# Substitutions in a nanobody against an archaeal Mrr domain protein

The target is a restriction endonuclease type IV Mrr domain-containing protein from a Nitrososphaeria archaeon.

Target sequence, possibly one domain of the protein: MTFSSKDIISRILTTYLRLTCRGEQPKIKKISEEALAGEEIVVKTLREYGIGGEASSSERVRVASALIMMGVEGDRIARYLHWREFEELSAELLKEAGYTVYLDTRVRIDKKKYQIDLTAYSTGLLLVVDCKHWAKPPAYAQRRRIISMLEQRIKALAKLEGEVQVRITPIVLTLYEPRELIVEGYLYVPLRRITGFIEWFQNNYPHIRCIKTNVSLEKLKESSRRIISKSRFNDV

Starting nanobody, numbered sequentially along the chain: QVQLQESGGGLVQAGGSLRLSCAASGSISRIHLMGWYRQAPGKQREFVAISLGRLKIYAGSVKGRFTISRDNAKNTVYLQMNSLEPEDTAVYYCNVVYGFSDYWGQGTQVTVSA

Here is the predicted structure of the unmutated complex.
């Protein structure tokens, strides 16, 4: 007899994510049966993760965040998330890593409009983030479209001139672990690894596509539909 | 680039306590994913506790008994293990995620006797 040594919390949370991906509200008994876990621990686990059973996107994002931190393979998570949920997950993890996150930024430059779904700022680094919840690496044509879009976005942000010195850096956030982390100067960053990215970037900067310029964070804030950051009363 | 030194393992009777330490060398910000994993003989390595900033996640088998914490000034992460059970016997590994690499300690043996 061969049993998986997979943690019971991981099984419960993964099962919840799978059973709710179409908006259904699964019964505790069904979660228990499919996770191979007692109903009592299922209820306790869902309560501890703030899950009321409504299958809301916020509940599902909290679950996905925990699974990513536990090291659950990104392809197992990606198949149960919608792209908007991956964007919210990415924003939450970037916030926890100390970034100020700007969502749905709309910039008008020379009568052209640009929409940037996710931008993140910390310590002189301004990330322009493309969130891809793919389970597998993209085909060549898809990569070229992503690069073209990222180039337009970083150039548009560079036109928000101001006093804050930044390196505007395009990145692709993925759930999978890419074979090549730098492709044609563009970063493909597994979401799990974003927490230490600032320090890594400082050591590897000369090989990474970026625009060094001065921007207005106030204009960025005013152009963004939503801003996510930690409290101004910092802990250490 | 990052090196981890673990300490605090040993032999303890069931119901006892141990505190594991993992000191990280190198320049690591206080905002990084770090954790503890364990591996018993003949079993796969499993997570024990993981920390990202103020967010902490524990394996179901240790929740309420183990506490992960850190001292950012010393670049050190701790695992306080209370109410130890024989099933906690394993080699405990520290993990730090920095850049595109996972860094692992060499492990420290924890043995819990009945």
């Amino acid at each position: 007899m061969t049993f998986s040594s997979k943690d019971i919390i991981s099984r419960i949370l993964t099962t919840y994510l799978r059973l709710t991906c179409r908006g259904e509200q699964p019964k505790i008994k069904k979660i228990s049966e499919e996770a191979l876990a007692g109903e009592e621990i299922v209820v306790k686990t869902l309560r501890e993760y703030g899950i009321g059973g409504e299958a809301s996107s916020s509940e599902r994002v909290r679950v996905a965040s925990a699974l990513i931190m536990m090291g659950v393979e990104g392809d197992r998570i990606a198949r149960y998330l919608h792209w908007r949920e991956f964007e919210e997950l990415s924003a939450e993890l970037l916030k926890e890593a100390g970034y100020t996150v700007y969502l749905d930024t709309r910039v008008r430059i020379d009568k052209k409009k640009y929409q940037i779904d996710l931008t993140a700022y910390s310590t002189g680094l301004l990330l322009v983030v493309d969130c891809k919840h793919w389970a597998k690496p993209p085909a060549y044509a898809q990569r070229r479209r992503i690069i073209s879009m990222l180039e337009q976005r970083i150039k548009a942000l560079a036109k928000l001139e101001g006093e804050v010195q930044v390196r505007i850096t395009p990145i692709v956030l993925t759930l999978y672990e890419p074979r090549e982390l730098i492709v044609e100067g563009y970063l493909y960053v597994p979401l799990r690894r974003i927490t230490g990215f600032i320090e890594w970037f400082q050591n590897n900067y000369p090989h990474i596509r970026c625009i060094k310029t001065n921007v207005s964070l106030e204009k960025l804030k005013e152009s963004s539909r939503r801003i996510i950051s930690k409290s101004r009363f910092n802990d250490v | 680039q990052v090196q981890l030194q673990e300490s605090g393992g040993g032999l303890v009777q069931a119901g006892g306590s141990l505190r594991l330490s993992c000191a990280a060398s190198g320049s690591i910000s206080r905002i990084h994913l770090m954790g503890w994993y364990r591996q018993a003989p003949g079993k796969q390595r499993e997570f024990v506790a993981i920390s990202l900033g103020r967010l902490k996640i524990y394996a179901g088998s240790v929740k309420g008994r183990f506490t992960i914490s850190r001292d950012n000034a010393k670049n050190t992460v701790y695992l306080q293990m209370n109410s130890l059970e024989p099933e906690d016997t394993a080699v405990y590994y520290c993990n730090v995620v920095y850049g595109f690499s996972d860094y692992w300690g060499q492990g420290t043996q924890v043995t819990v006797s009945a």

Every structure and outcome here comes from computed predictions, and none from measurement.

## Step 1: Ile31→Asn

Problem: Binder Ile31, in CDR1, rests against target Ala97. What happens when it becomes a polar asparagine?

Solution: The result is a predicted gain. Asn31 keeps the Ala97 contact and adds a hydrogen bond to target Lys230. The amide probably helps by engaging a polar neighbour that isoleucine cannot bond with. This design becomes the template, the base for further substitutions.

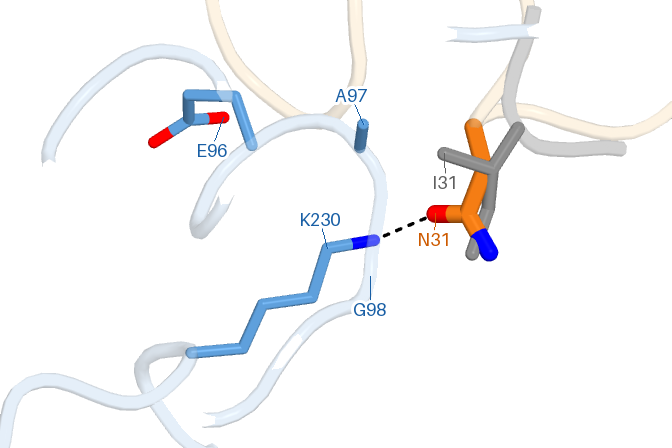
Ile31→Asn near target Glu96, Ala97 and Lys230, with the old side chain gray, the new one orange and target residues blue. Throughout, dashed lines are the polar contacts of just the one model drawn; the text goes by what most predictions agree on, which may be fewer bonds.

## Step 2: Asn31→Leu and Ile57→Leu

Problem: Binder Asn31 touches target Ala97 and Lys230, while Ile57 in CDR2 lies against target Ala66, Met69 and Met70. How does leucine fare at both positions?

Solution: The pair comes out behind in the prediction, so the template stays. Leu31 loses the Lys230 hydrogen bond, and Leu57 trades both methionines for target Tyr49. Either substitution could be responsible.

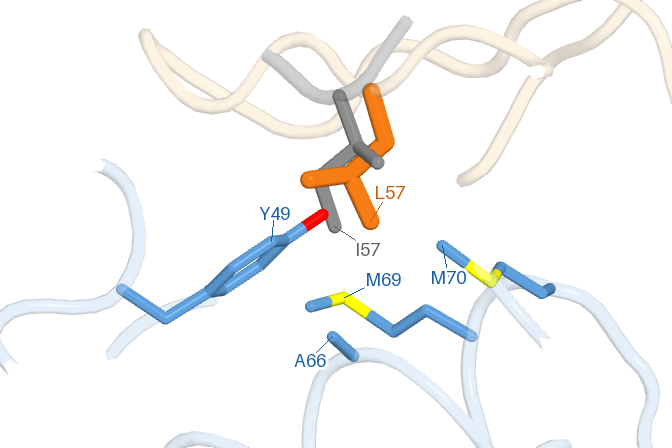
Ile57→Leu beside target Tyr49, Ala66, Met69 and Met70.

## Step 3: Ile57→Val

Problem: Binder Ile57 meets the helical patch of target Ala66, Met69 and Met70. What does valine, one carbon smaller, do here?

Solution: The modelled interaction gets much stronger, and Val57 joins the template. It touches the same three residues, while binder Gly60 gains a backbone hydrogen bond to target Asp7 and binder Lys63 a salt bridge to target Glu48. The smaller side chain may let the nearby framework settle closer.

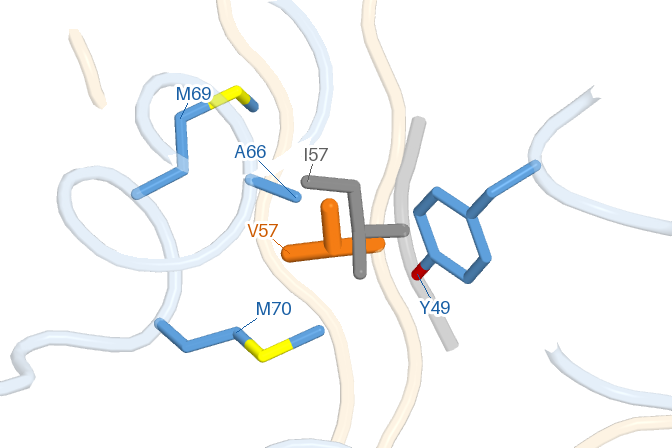
Ile57→Val with target Tyr49, Ala66, Met69 and Met70.

## Step 4: Leu52→Val

Problem: Leu52, in the binder's CDR2, contacts target Met69, Glu96 and Thr195. What follows from shortening it to valine?

Solution: A large predicted loss follows, and the template keeps leucine. Val52 touches only Thr195, and binder Asn31 and Leu33 lose contact with target Ala97 and Arg192, respectively. Valine probably lacks the reach to span this site.

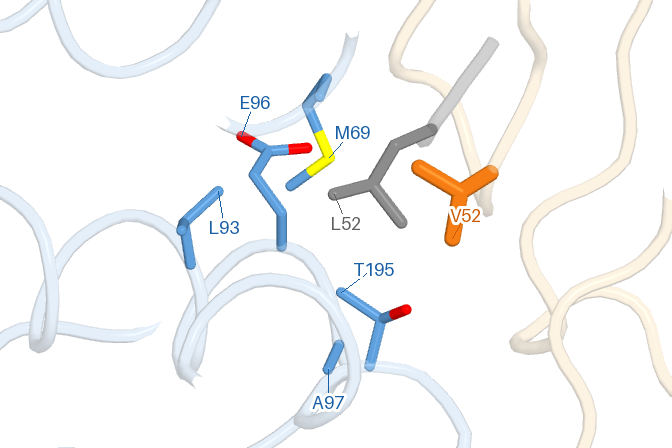
Leu52→Val among target Met69, Glu96, Ala97 and Thr195.

## Step 5: Leu55→Pro

Problem: Binder Leu55, also in CDR2, leans on target Met69 and Glu96. How does proline compare?

Solution: The modelled interaction gets weaker, so Leu55 stays. Pro55 touches both residues, but neighbouring binder Arg54 loses its backbone hydrogen bond to Glu96. Proline's ring restricts the backbone and may bend the loop away from that bond.

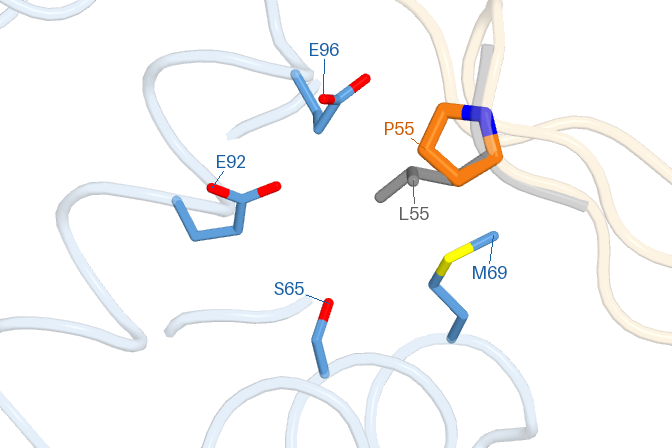
Leu55→Pro near target Ser65, Met69, Glu92 and Glu96.

## Step 6: Val57→Leu

Problem: Binder Val57 sits against target Ala66, Met69 and Met70. What is the effect of the longer leucine on its own?

Solution: It comes out far behind in the prediction and is dropped. Leu57 keeps all three contacts and adds target Tyr49, but hydrogen bonds from binder Gly60 to target Asp7 and binder Tyr37 to target Arg192 disappear. The extra bulk likely shifts the framework.

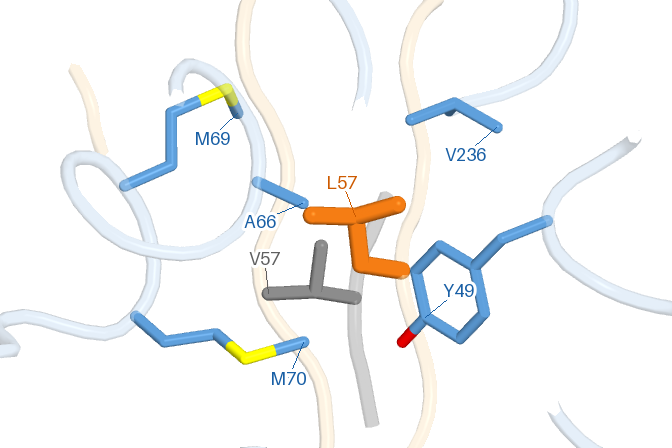
Val57→Leu against target Tyr49, Ala66, Met69 and Met70.

## Step 7: Leu33→Thr and Phe100→Pro

Problem: Binder Leu33 in CDR1 touches target Met69, Arg192 and Thr195. Phe100 in CDR3 nestles among target Leu181, Leu187, Val189, Arg193, Phe197 and Trp200, with a backbone hydrogen bond to Arg193. What if they become threonine and proline, respectively?

Solution: Together they give a predicted loss, and neither is kept. Thr33 hydrogen-bonds to Thr195 but gives up leucine's nonpolar contacts. Pro100 retains only Leu181 and Trp200 and loses the backbone bond. Poorer hydrophobic coverage at either site could be the cause.

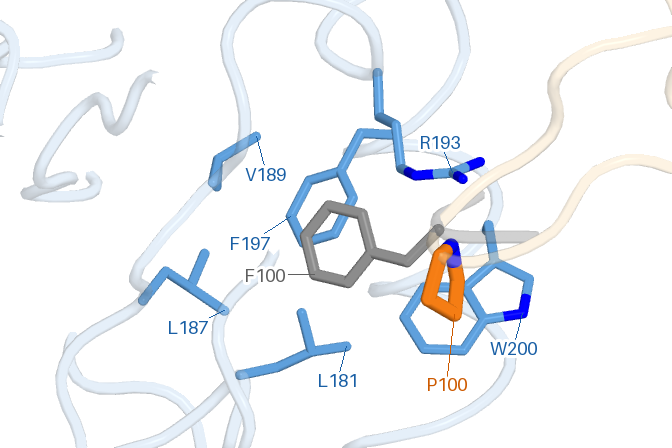
Phe100→Pro amid target Leu181, Leu187, Val189, Arg193, Phe197 and Trp200.

## Step 8: Leu33→Tyr

Problem: Binder Leu33 lies between target Met69, Arg192 and Thr195. How does an aromatic tyrosine do there?

Solution: Tyrosine comes out behind in the prediction, leaving the template unchanged. It has the same three partners, but binder Arg45 loses target Phe3, and binder Phe47 loses target Ser4 and Asp7. Making room for the ring may displace these framework residues.

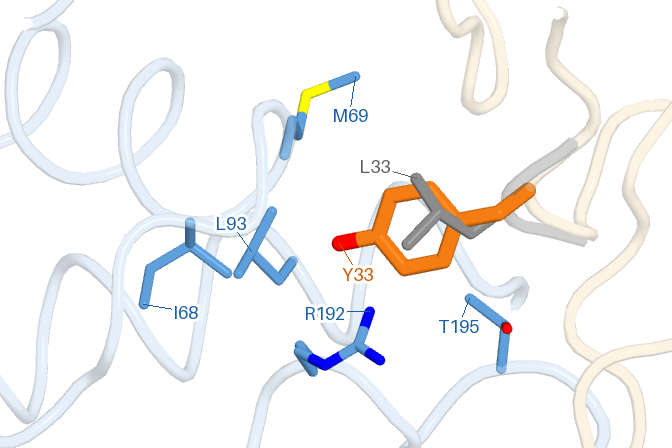
Leu33→Tyr with target Ile68, Met69, Arg192 and Thr195.

## Step 9: Val57→Ile and Gly99→Leu

Problem: Binder Val57 contacts target Ala66, Met69 and Met70, and Gly99 in CDR3 shares a backbone hydrogen bond with target Gly196. What comes of isoleucine at 57 with leucine at 99?

Solution: The modelled interaction gets much weaker, and the template stands. Ile57 exchanges Met70 for target Tyr49. Leu99 reaches target Leu181, Val189, Phe197 and Trp200, but the Gly196 bond is gone. Step 3 suggests that isoleucine bears some of the cost; leucine's share is unknown.

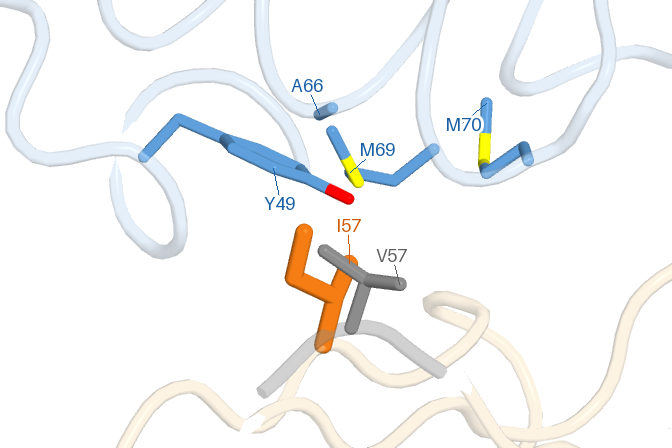
Val57→Ile beside target Tyr49, Ala66, Met69 and Met70.

## Step 10: Val57→Lys

Problem: Binder Val57 faces target Ala66, Met69 and Met70. What does a flexible, positively charged lysine bring?

Solution: It brings a large predicted loss, so valine remains. Lys57 misses Met70, and binder Phe47 parts from target Ser4 and Asp7. A long, charged side chain seems poorly matched to this compact nonpolar patch.

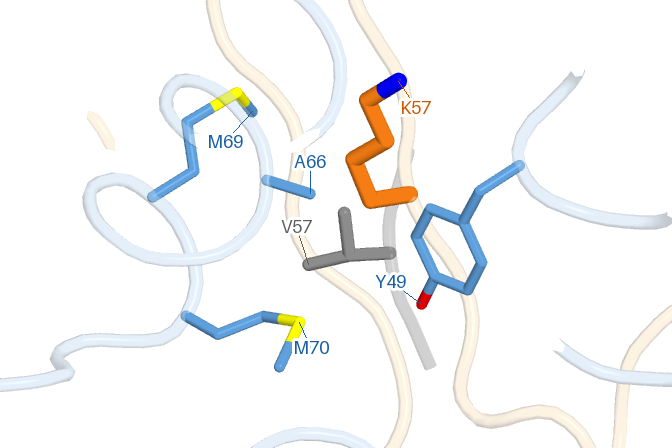
Val57→Lys near target Tyr49, Ala66, Met69 and Met70.

## Step 11: Phe100→Val

Problem: Binder Phe100 touches target Leu181, Leu187, Val189, Arg193, Phe197 and Trp200. How does the design respond to valine in its place?

Solution: The modelled interaction weakens, and Phe100 is retained. Val100 preserves the backbone hydrogen bond to Arg193, but its side chain meets only Leu181, Phe197 and Trp200. This suggests that the ring matters because it fills more of the hydrophobic site.

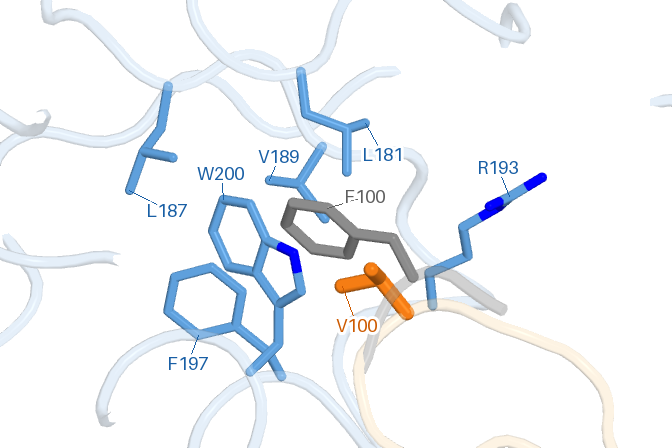
Phe100→Val among target Leu181, Leu187, Val189, Arg193, Phe197 and Trp200.

## Step 12: His32→Asn and Leu33→Trp

Problem: In the binder's CDR1, His32 hydrogen-bonds to target Glu199, and Leu33 contacts target Met69, Arg192 and Thr195. What happens with asparagine at 32 and tryptophan at 33?

Solution: The prediction puts this pair behind the template, which is kept. Asn32 loses the hydrogen bond and only grazes the target. Trp33 adds target Ile68, while binder Tyr37 loses its hydrogen bond to Arg192. Lost bonds or added bulk could explain the result, but the two substitutions cannot be separated.

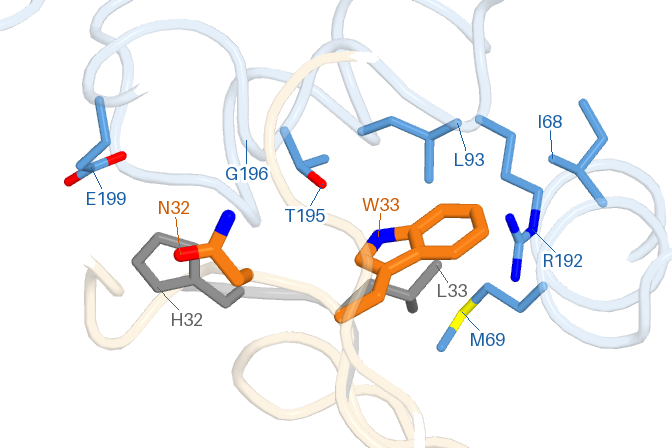
His32→Asn and Leu33→Trp near target Ile68, Met69, Arg192, Thr195 and Glu199.

## Step 13: Val57→Phe

Problem: Binder Val57 touches target Ala66, Met69 and Met70. How does a phenylalanine ring fare beside these residues?

Solution: The predicted loss is large, and the template holds. Phe57 keeps those partners and adds target Tyr49, while the framework's contacts with the target's N-terminus rearrange. As with leucine and lysine, the side chain is probably too big to preserve the fit that valine allows.

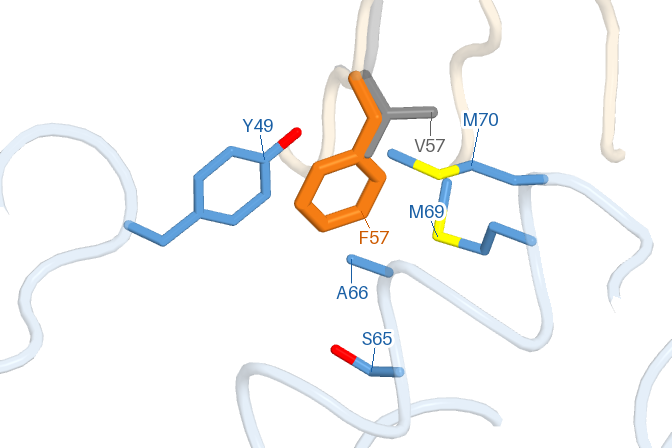
Val57→Phe against target Tyr49, Ser65, Ala66, Met69 and Met70.

## Step 14: Leu52→Ile

Problem: Binder Leu52 spans target Met69, Glu96 and Thr195. What does its isomer isoleucine do?

Solution: Isoleucine comes out far behind in the prediction and is not adopted. It keeps Glu96 and Thr195 and adds target Ala97, but loses Met69, as valine does. Both branch next to the backbone, so leucine's more distant branch may be what suits this site.

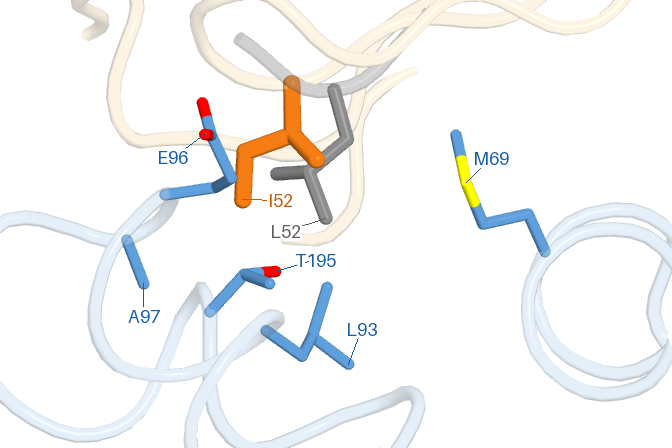
Leu52→Ile among target Met69, Glu96, Ala97 and Thr195.

## Step 15: Leu33→Ile

Problem: Binder Leu33 meets target Met69, Arg192 and Thr195. How does the same isomer swap play out here?

Solution: There is a predicted loss, so Leu33 stays. Ile33 touches only Thr195. Since the larger tyrosine also falls behind, the position appears to depend on leucine's shape as well as its size.

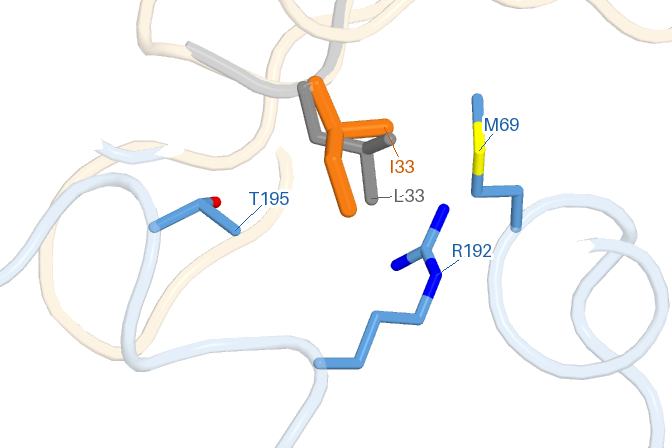
Leu33→Ile beside target Met69, Arg192 and Thr195.

## Step 16: Asn31→Ile and Val97→Pro

Problem: Binder Asn31 touches target Ala97 and bonds to target Lys230, while binder Val97 in CDR3 rests on target Arg193. What results from isoleucine at 31 and proline at 97?

Solution: The modelled interaction becomes weaker, and both are discarded. Ile31 has no consistent target contact, and Pro97 only brushes target Arg192 and Arg193. Binder Gly99 also loses its bond to target Gly196. Undoing step 1 probably contributes, and proline may distort CDR3.

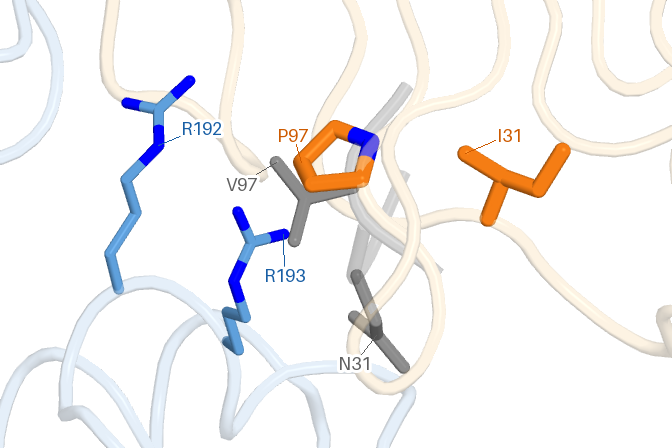
Asn31→Ile and Val97→Pro with target Arg192 and Arg193, the old binder laid onto the new pose.

## Step 17: Arg30→Ser and Ile50→Gln

Problem: Binder Arg30 in CDR1 forms a salt bridge with target Asp235 and lies near the like-charged target Lys230. Ile50 in CDR2 only skims target Met69. What do serine at 30 and glutamine at 50 do?

Solution: The pair comes out ahead in the prediction and enters the template. Ser30 lightly touches target Glu96 and Lys230, and Gln50 settles against Met69, though the salt bridge and some framework contacts go. Relief of charge repulsion or a better fit at 50 may outweigh those losses; neither substitution is tested alone.

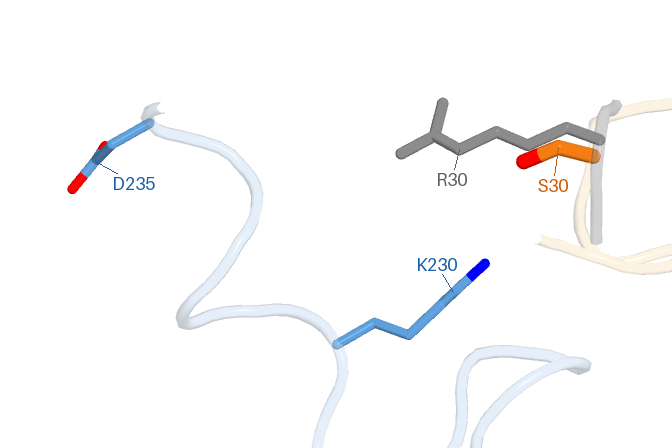
Arg30→Ser near target Lys230 and Asp235.

## The resulting design

The best design carries Arg30→Ser, Ile31→Asn, Ile50→Gln and Ile57→Val. It comes out far ahead of the starting nanobody in the prediction, and its interface is modelled with confidence.

Final sequence: QVQLQESGGGLVQAGGSLRLSCAASGSISSNHLMGWYRQAPGKQREFVAQSLGRLKVYAGSVKGRFTISRDNAKNTVYLQMNSLEPEDTAVYYCNVVYGFSDYWGQGTQVTVSA

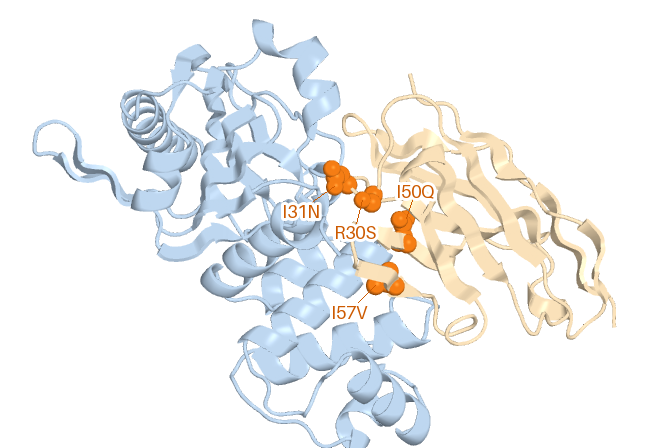
The whole final complex, with the target pale blue, the binder pale orange and side chains that differ from the start as orange spheres.

## What does this target want from a binder?

The predictions favor closely fitted nonpolar side chains around target Met69. Binder position 57 does best with the small valine, and every larger residue tried falls far behind, even when it touches more of the target. Positions 52 and 33 favor leucine, which reaches Met69 where isoleucine does not. At binder position 100, phenylalanine covers the site around target Leu181, Val189 and Trp200 better than valine.

Around these anchors, the predictions favor asparagine at binder position 31, bonded to target Lys230, and binder Ser30 and Gln50 as a pair. The best model also has salt bridges from binder Asp102 to target Arg192 and Arg193, a hydrogen bond from binder His32 to target Glu199, and backbone bonds from binder Arg54, Gly60 and Gly99, although their separate worth is untested.

In the binder, the predictions argue against extra bulk at 57, branching next to the backbone at 52 or 33, aromatic rings at 33, a small residue at 100 and proline at 55. They reward a side chain that fits its site while leaving the surrounding hydrogen bonds intact.